Engineer: The target is a DUF1488 domain-containing protein from Nitrobacteraceae, possibly just one domain of it: MVLAQGEFKTYDSDRDVVRFTMKNGDAEVPCAISTSAMDNLDSPIKVSESQREAQFMRLRPRIEERAARKILDAEFEGRPAGIILRSIDFRTSDKLHVA

The starting binder is a nanobody: QVQLQESGGGLVQAGGSLTLSCAVSGLTISTANMGWFRQAPGKEREFVAAILPVAGLTYYTDSVKGRFTISRDNAKNTVFLQMNSLKPEDTAVYYCAASQSVNGRYYNRPSYYGYWGQGTQVTVSS

Predicted structure:
Amino acid sequence: MVLAQGEFKTYDSDRDVVRFTMKNGDAEVPCAISTSAMDNLDSPIKVSESQREAQFMRLRPRIEERAARKILDAEFEGRPAGIILRSIDFRTSDKLHVA
Amino acid sequence: QVQLQESGGGLVQAGGSLTLSCAVSGLTISTANMGWFRQAPGKEREFVAAILPVAGLTYYTDSVKGRFTISRDNAKNTVFLQMNSLKPEDTAVYYCAASQSVNGRYYNRPSYYGYWGQGTQVTVSS
Repeated sequence: MVLAQGEFKTYDSDRDVVRFTMKNGDAEVPCAISTSAMDNLDSPIKVSESQREAQFMRLRPRIEERAARKILDAEFEGRPAGIILRSIDFRTSDKLHVA
Repeated sequence: QVQLQESGGGLVQAGGSLTLSCAVSGLTISTANMGWFRQAPGKEREFVAAILPVAGLTYYTDSVKGRFTISRDNAKNTVFLQMNSLKPEDTAVYYCAASQSVNGRYYNRPSYYGYWGQGTQVTVSS
């Protein structure tokens, strides 16, 4: 499994998430991050809905690192199945080290 | 209704190779979590490999990483396990399994899978 950066896809206002992808070779892993998770990471910066792509790009290294960890752990959810990141995914790191 | 049929097992010398196949009917493998498990005499059934529908992601138990490759052919609705550099400890009955659960977190647990094949014997002689 070789995970790499994917693409920003869209801001989904119905679900209040930004949708993006990670890559496994040539295949895409569908991902999303909640706008509340991004706002918490980006605090105290406040953005309008038109600024969600720029916000994602600013936070991209942290978002993609966390998405990659969920992919490695096979923590898929949703329909269609993918990775969903929420505020709890970025709280104080789990002190229990699991290989 | 749902049927999984393994084939390709047999006797092989250590260092050899085998390809196992799992033909599936009644379930579309492109949307299922597919796995291979094995059970040696007197041991519990153990996880070998899984392939998930999302991005063709694959997962392996540590003892087979680099030697075994799980793959699928969606057009033939068939899952494969390519086993290279075989060792006597790989001797077991190999089972194909399927789950339609969305969450893949438990891909390495037999209870995660609702559908099982009958198994195919792999014997690796020293």

How does it sit?

Analyst: All structures and binding outcomes here are computed predictions, not measurements. Numbering runs sequentially along each chain rather than by an antibody scheme.

In CDR2, L52, V54 and L57 gather around target F76, and A55 makes a backbone hydrogen bond to target N24. Binder Y59 lies against target M1, L72 and A74 and hydrogen-bonds to the backbone of I71. In CDR3, V102 meets target E77 and A81. Binder G104 and R105 bond backbone to backbone with target A74, on which binder Y107 also rests.

Engineer: What do V54->T and A55->F do?

Analyst: They are predicted to weaken binding. The more polar threonine gives up valine's contacts with target F76 and A81. Phenylalanine reaches those residues and keeps the bond to target N24, but apparently does not compensate.

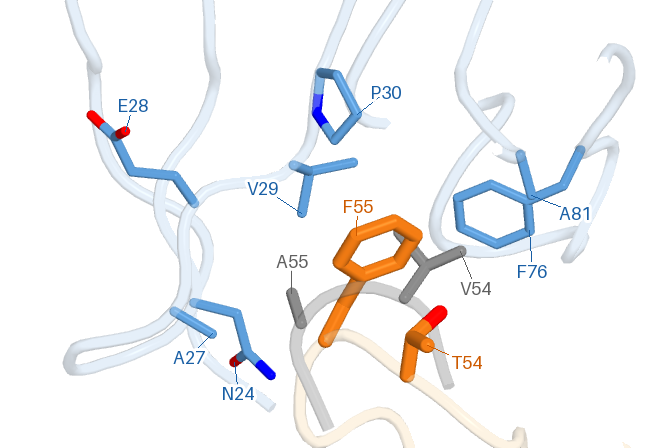
V54->T and A55->F near target V29, F76 and A81, with old side chains gray, new ones orange and target residues blue. These views use one predicted model apiece and draw its polar contacts as dashes; the description keeps to bonds found in a majority of the models.

Engineer: How about G104->L with Y107->N?

Analyst: Predicted binding is much weaker, and the candidate cannot be placed reliably. Both original residues contact target A74. Leucine may disfavor a backbone shape that glycine allows, though either replacement could be responsible.

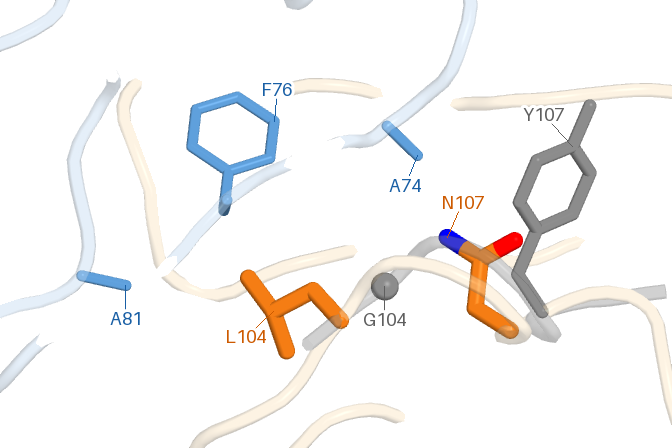
G104->L and Y107->N with target A74, F76 and A81.

Engineer: And V102->F with R105->N?

Analyst: That is a predicted loss. Valine sits against target E77 and A81, whereas phenylalanine only grazes that loop. Asparagine still meets target E75, but binder positions 104 and 105 lose their backbone bonds to target A74, suggesting that CDR3 shifts.

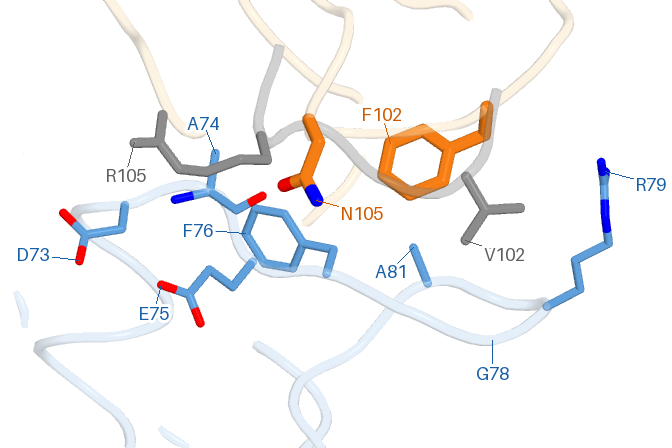
V102->F and R105->N beside target A74, E75, F76 and A81.

Engineer: What happens with Y59->W and Y107->L?

Analyst: The predicted loss is large, with no dependable binding arrangement. Tryptophan is bulkier and lacks tyrosine's hydroxyl, so it may forfeit the bond to target I71. Leucine also replaces the ring resting on target A74, and the effects cannot be separated.

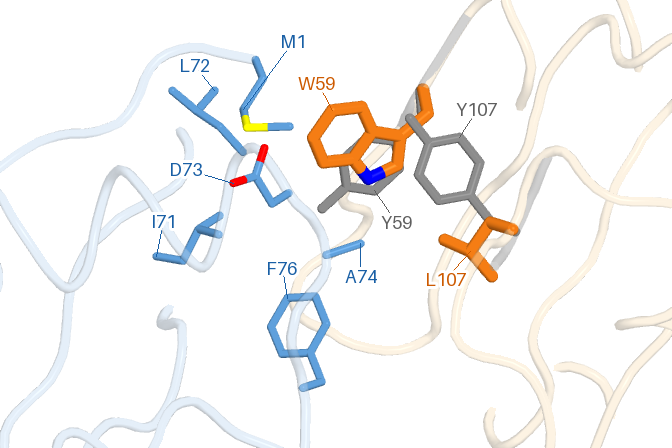
Y59->W and Y107->L, overlaid on the earlier pose, near target M1, I71 and A74.

Engineer: What about Y107->R and G114->S?

Analyst: This pair is predicted to strengthen binding, and the candidate becomes the current lead. Arginine keeps the contact with target A74 and adds hydrogen bonds to the backbone of target L72 and D73. These end a helix, where exposed carbonyls would suit arginine's donors. Binder V102 also gains contact with target F76. Position 114 has no lasting contact before or after, so arginine is the likelier cause, though it is not tested alone.

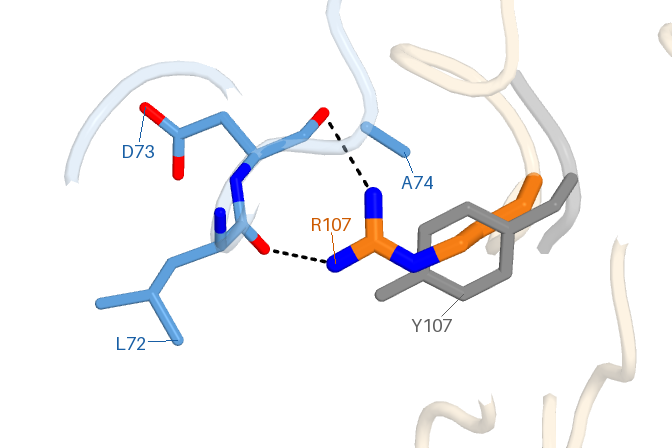
Y107->R beside target L72, D73 and A74.

Engineer: From that lead, what do T58->P and V102->T give?

Analyst: Weaker predicted binding. Position 58 stays at the fringe, while threonine at 102 only brushes target F76 and A81, perhaps because its hydroxyl suits them less than valine's methyl. Binder A55 also loses its bond to target N24, and binder L57 trades target I71 for V29, possibly because proline reshapes CDR2.

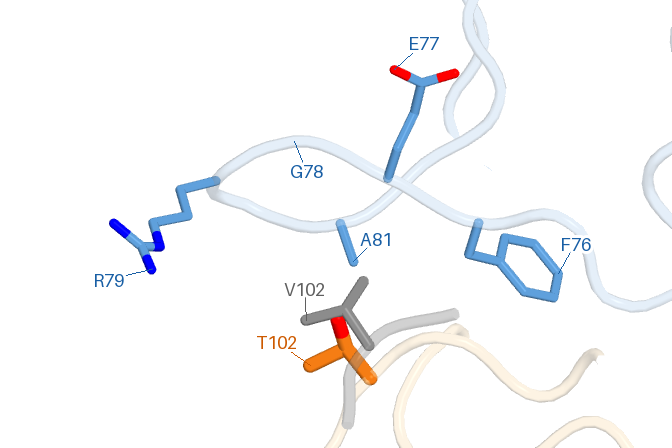
V102->T near target F76, E77 and A81.

Engineer: And L52->Y with A55->V?

Analyst: They are predicted to weaken binding greatly. Tyrosine loses leucine's contact with target F76. Valine touches target A27 instead of V29 and lacks the bond to target N24, while binder R107 stops resting on target A74. The extra bulk may not fit.

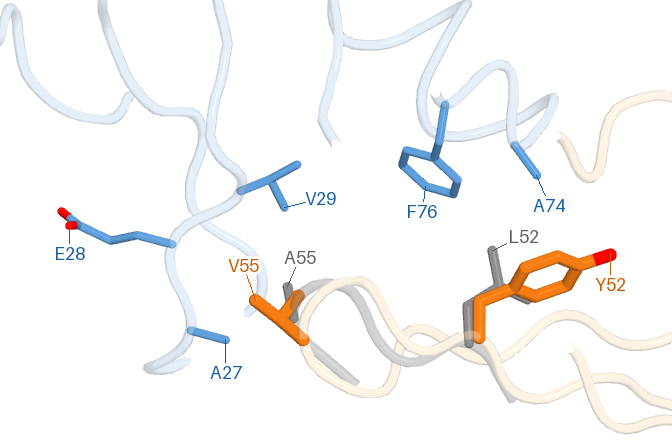
L52->Y and A55->V with target A27, V29 and F76.

Engineer: How do V102->Y and R107->F fare?

Analyst: They bring a large predicted loss. Phenylalanine still meets target A74, but its ring cannot donate arginine's hydrogen bonds. Tyrosine lies against target R79 instead of F76, E77 and A81, and binder G104 loses its backbone bond.

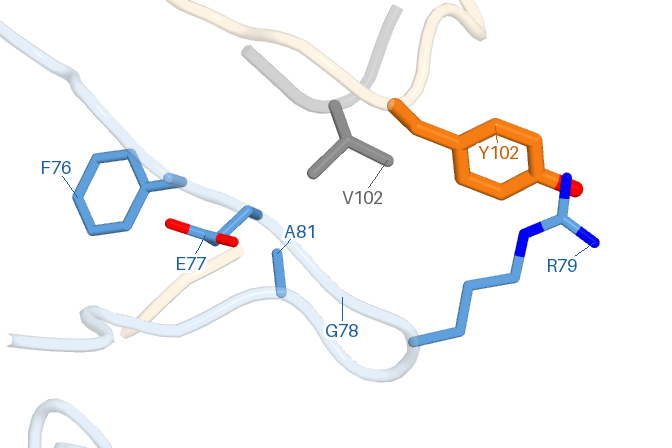
V102->Y near target F76, E77, R79 and A81.

Engineer: What of L52->G and R105->N?

Analyst: Predicted binding is far weaker, with no trustworthy placement. Glycine removes the side chain touching target F76, probably leaving a gap. Asparagine may disturb position 105's contacts with target A74 and E75, but its share is unclear.

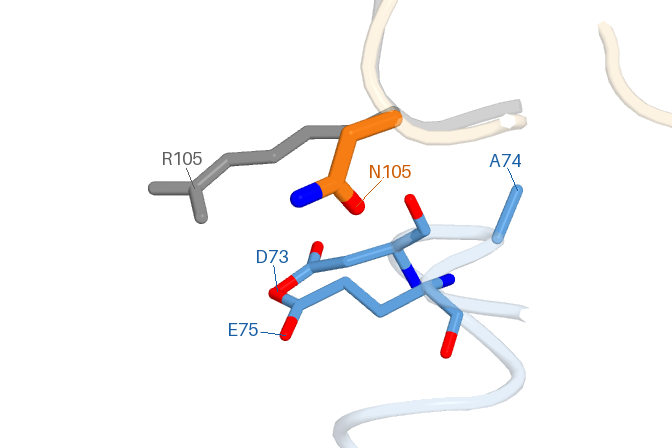
R105->N, superimposed on the earlier pose, beside target D73, A74 and E75.

Engineer: Suppose the replacements are L52->M and L57->K.

Analyst: Predicted binding drops sharply, and the complex is uncertain. Both leucines touch target F76, and binder L57 also meets target M1, N24 and I71. Burying lysine's charge in this mostly nonpolar patch could be costly, although methionine may contribute.

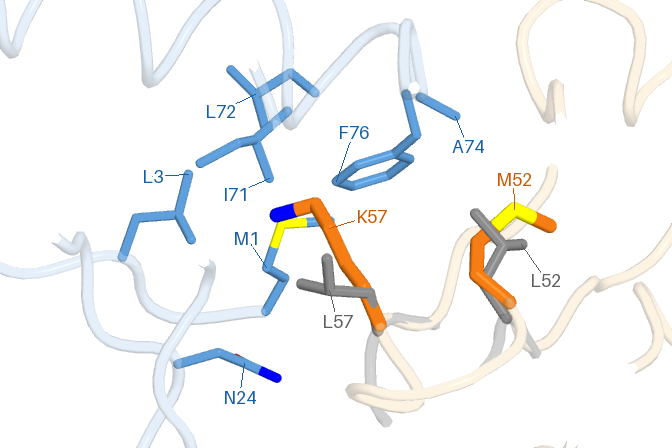
L52->M and L57->K, laid over the earlier pose, near target M1, I71 and F76.

Engineer: What comes of P53->L and Q100->E?

Analyst: A predicted gain, so both join R107 and S114 in the current lead. Proline has no persistent contact and leucine only skims target A81, while position 100 makes no stable contact either way. The contacts do not explain the gain; altered loop flexibility or charge might.

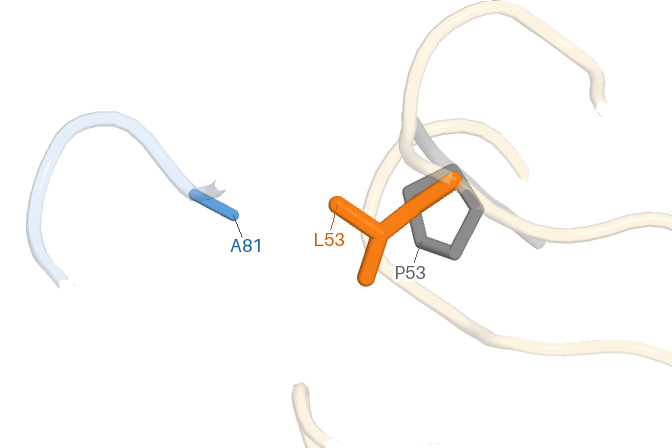
P53->L beside target A81.

Engineer: And V54->I with V102->T?

Analyst: This candidate is predicted to bind much more weakly. Isoleucine keeps target F76 but swaps A81 for P30, and threonine retains only a faint touch on target A81. Hydrogen bonds from binder G104 to target A74 and binder R107 to target D73 disappear. Threonine again accompanies a looser fit, suggesting that position 102 prefers valine.

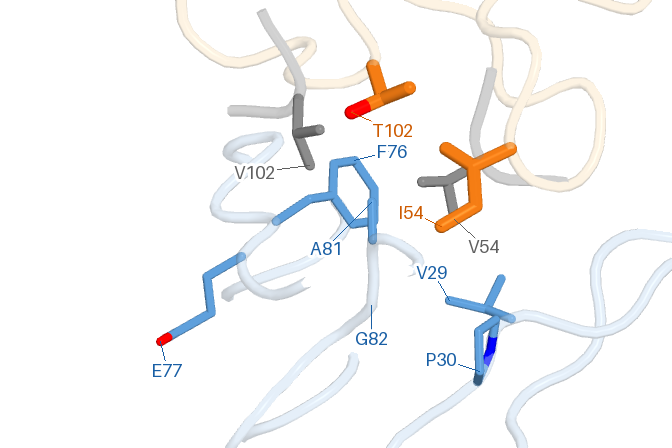
V54->I and V102->T among target P30, F76, E77 and A81.

Engineer: How about L53->Y and G56->V?

Analyst: Predicted binding is weaker. Light touches become firmer: tyrosine settles against target A81, and valine's backbone bonds to target N24. These added contacts leave the loss unexplained.

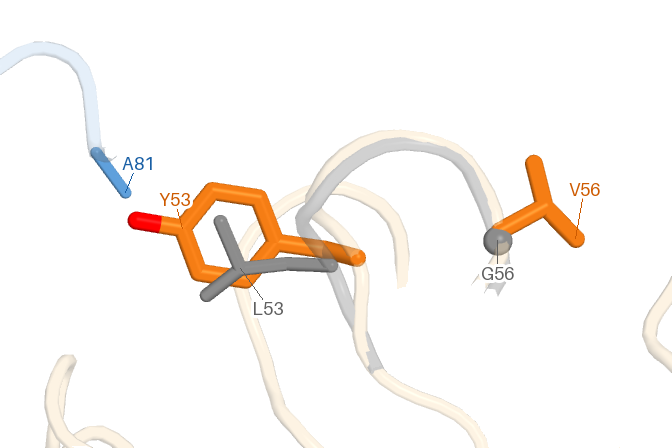
L53->Y and G56->V with target A81.

Engineer: What do A55->Y and Y59->F do?

Analyst: They are predicted to weaken binding substantially. Phenylalanine keeps target M1 and L72 but, lacking the hydroxyl, loses the bond to target I71, along with the A74 contact. The new tyrosine reaches target P30, F76 and A81 and bonds to A81's backbone, while binder V54 loses its contacts. A ring at 55 may compete for V54's space.

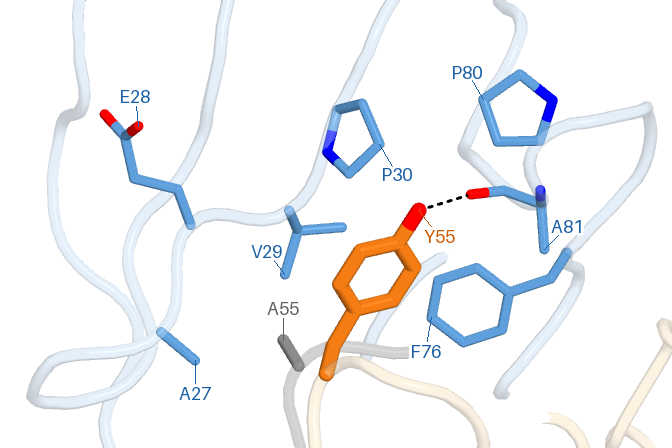
A55->Y near target P30, F76 and A81.

Engineer: And L52->E with L53->R?

Analyst: The result is a steep predicted loss, without a credible pose. Charged side chains replace leucines beside target F76 and A81, whose nonpolar side chains probably offer nothing to repay the cost of shedding water.

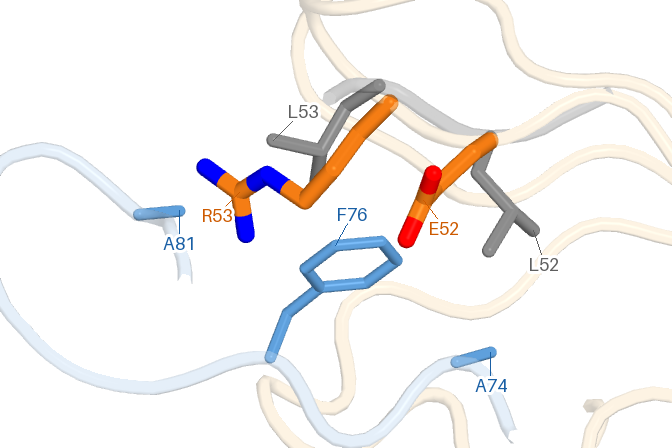
L52->E and L53->R, overlaid on the earlier pose, with target A74, F76 and A81.

Engineer: What about A55->N and N103->M?

Analyst: Predicted binding is much weaker, and no reliable arrangement emerges. Asparagine may be too large or polar where alanine meets target V29. Binder N103 only skims target A74, E75 and F76, but could help shape CDR3.

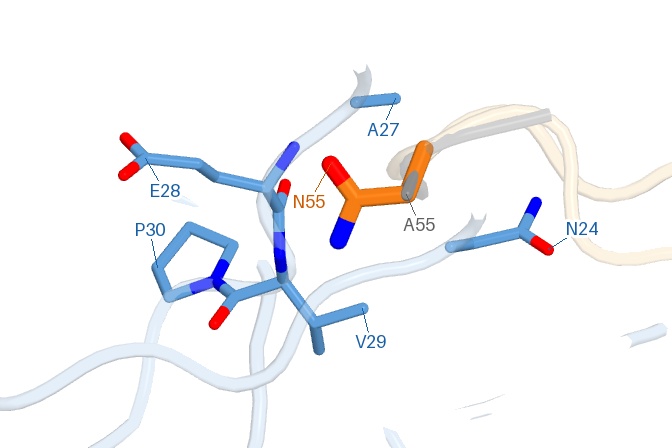
A55->N, superimposed on the earlier pose, near target N24 and V29.

Engineer: Which design is best overall?

Analyst: The one carrying P53->L, Q100->E, Y107->R and G114->S. Its predicted binding is much stronger than the starting design's, and its interface is modelled with confidence: QVQLQESGGGLVQAGGSLTLSCAVSGLTISTANMGWFRQAPGKEREFVAAILLVAGLTYYTDSVKGRFTISRDNAKNTVFLQMNSLKPEDTAVYYCAASESVNGRYRNRPSYYSYWGQGTQVTVSS

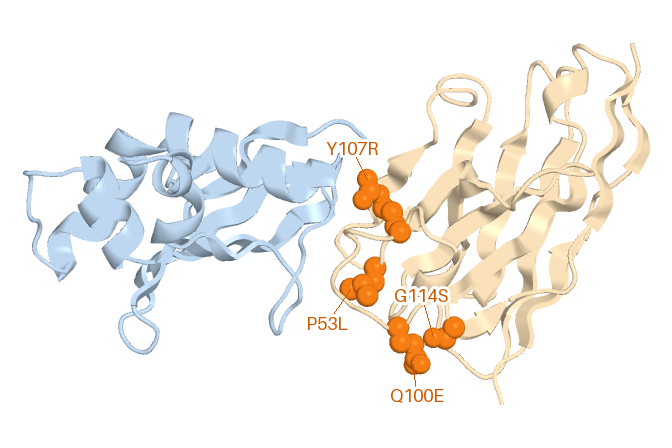
The final complex, with the target pale blue, the binder pale orange and side chains that differ from the start as orange spheres.

Engineer: What does this target want from a binder?

Analyst: The predictions favor aliphatic side chains around target F76, supplied by binder L52, V54, L57 and V102. They also favor a small residue at 55, whose backbone bonds to target N24. Other hydrogen bonds engage the target's backbone: tyrosine at 59 reaches target I71, arginine at 107 reaches target D73, and the backbones of binder G104 and R105 pair with target A74.

Because the replacements come in pairs, these individual preferences are inferences. The predictions argue against charge at binder positions 52 and 57, extra bulk at 55 or 104, rings or threonine at 102, and removing the hydrogen-bond donors at 59 and 107.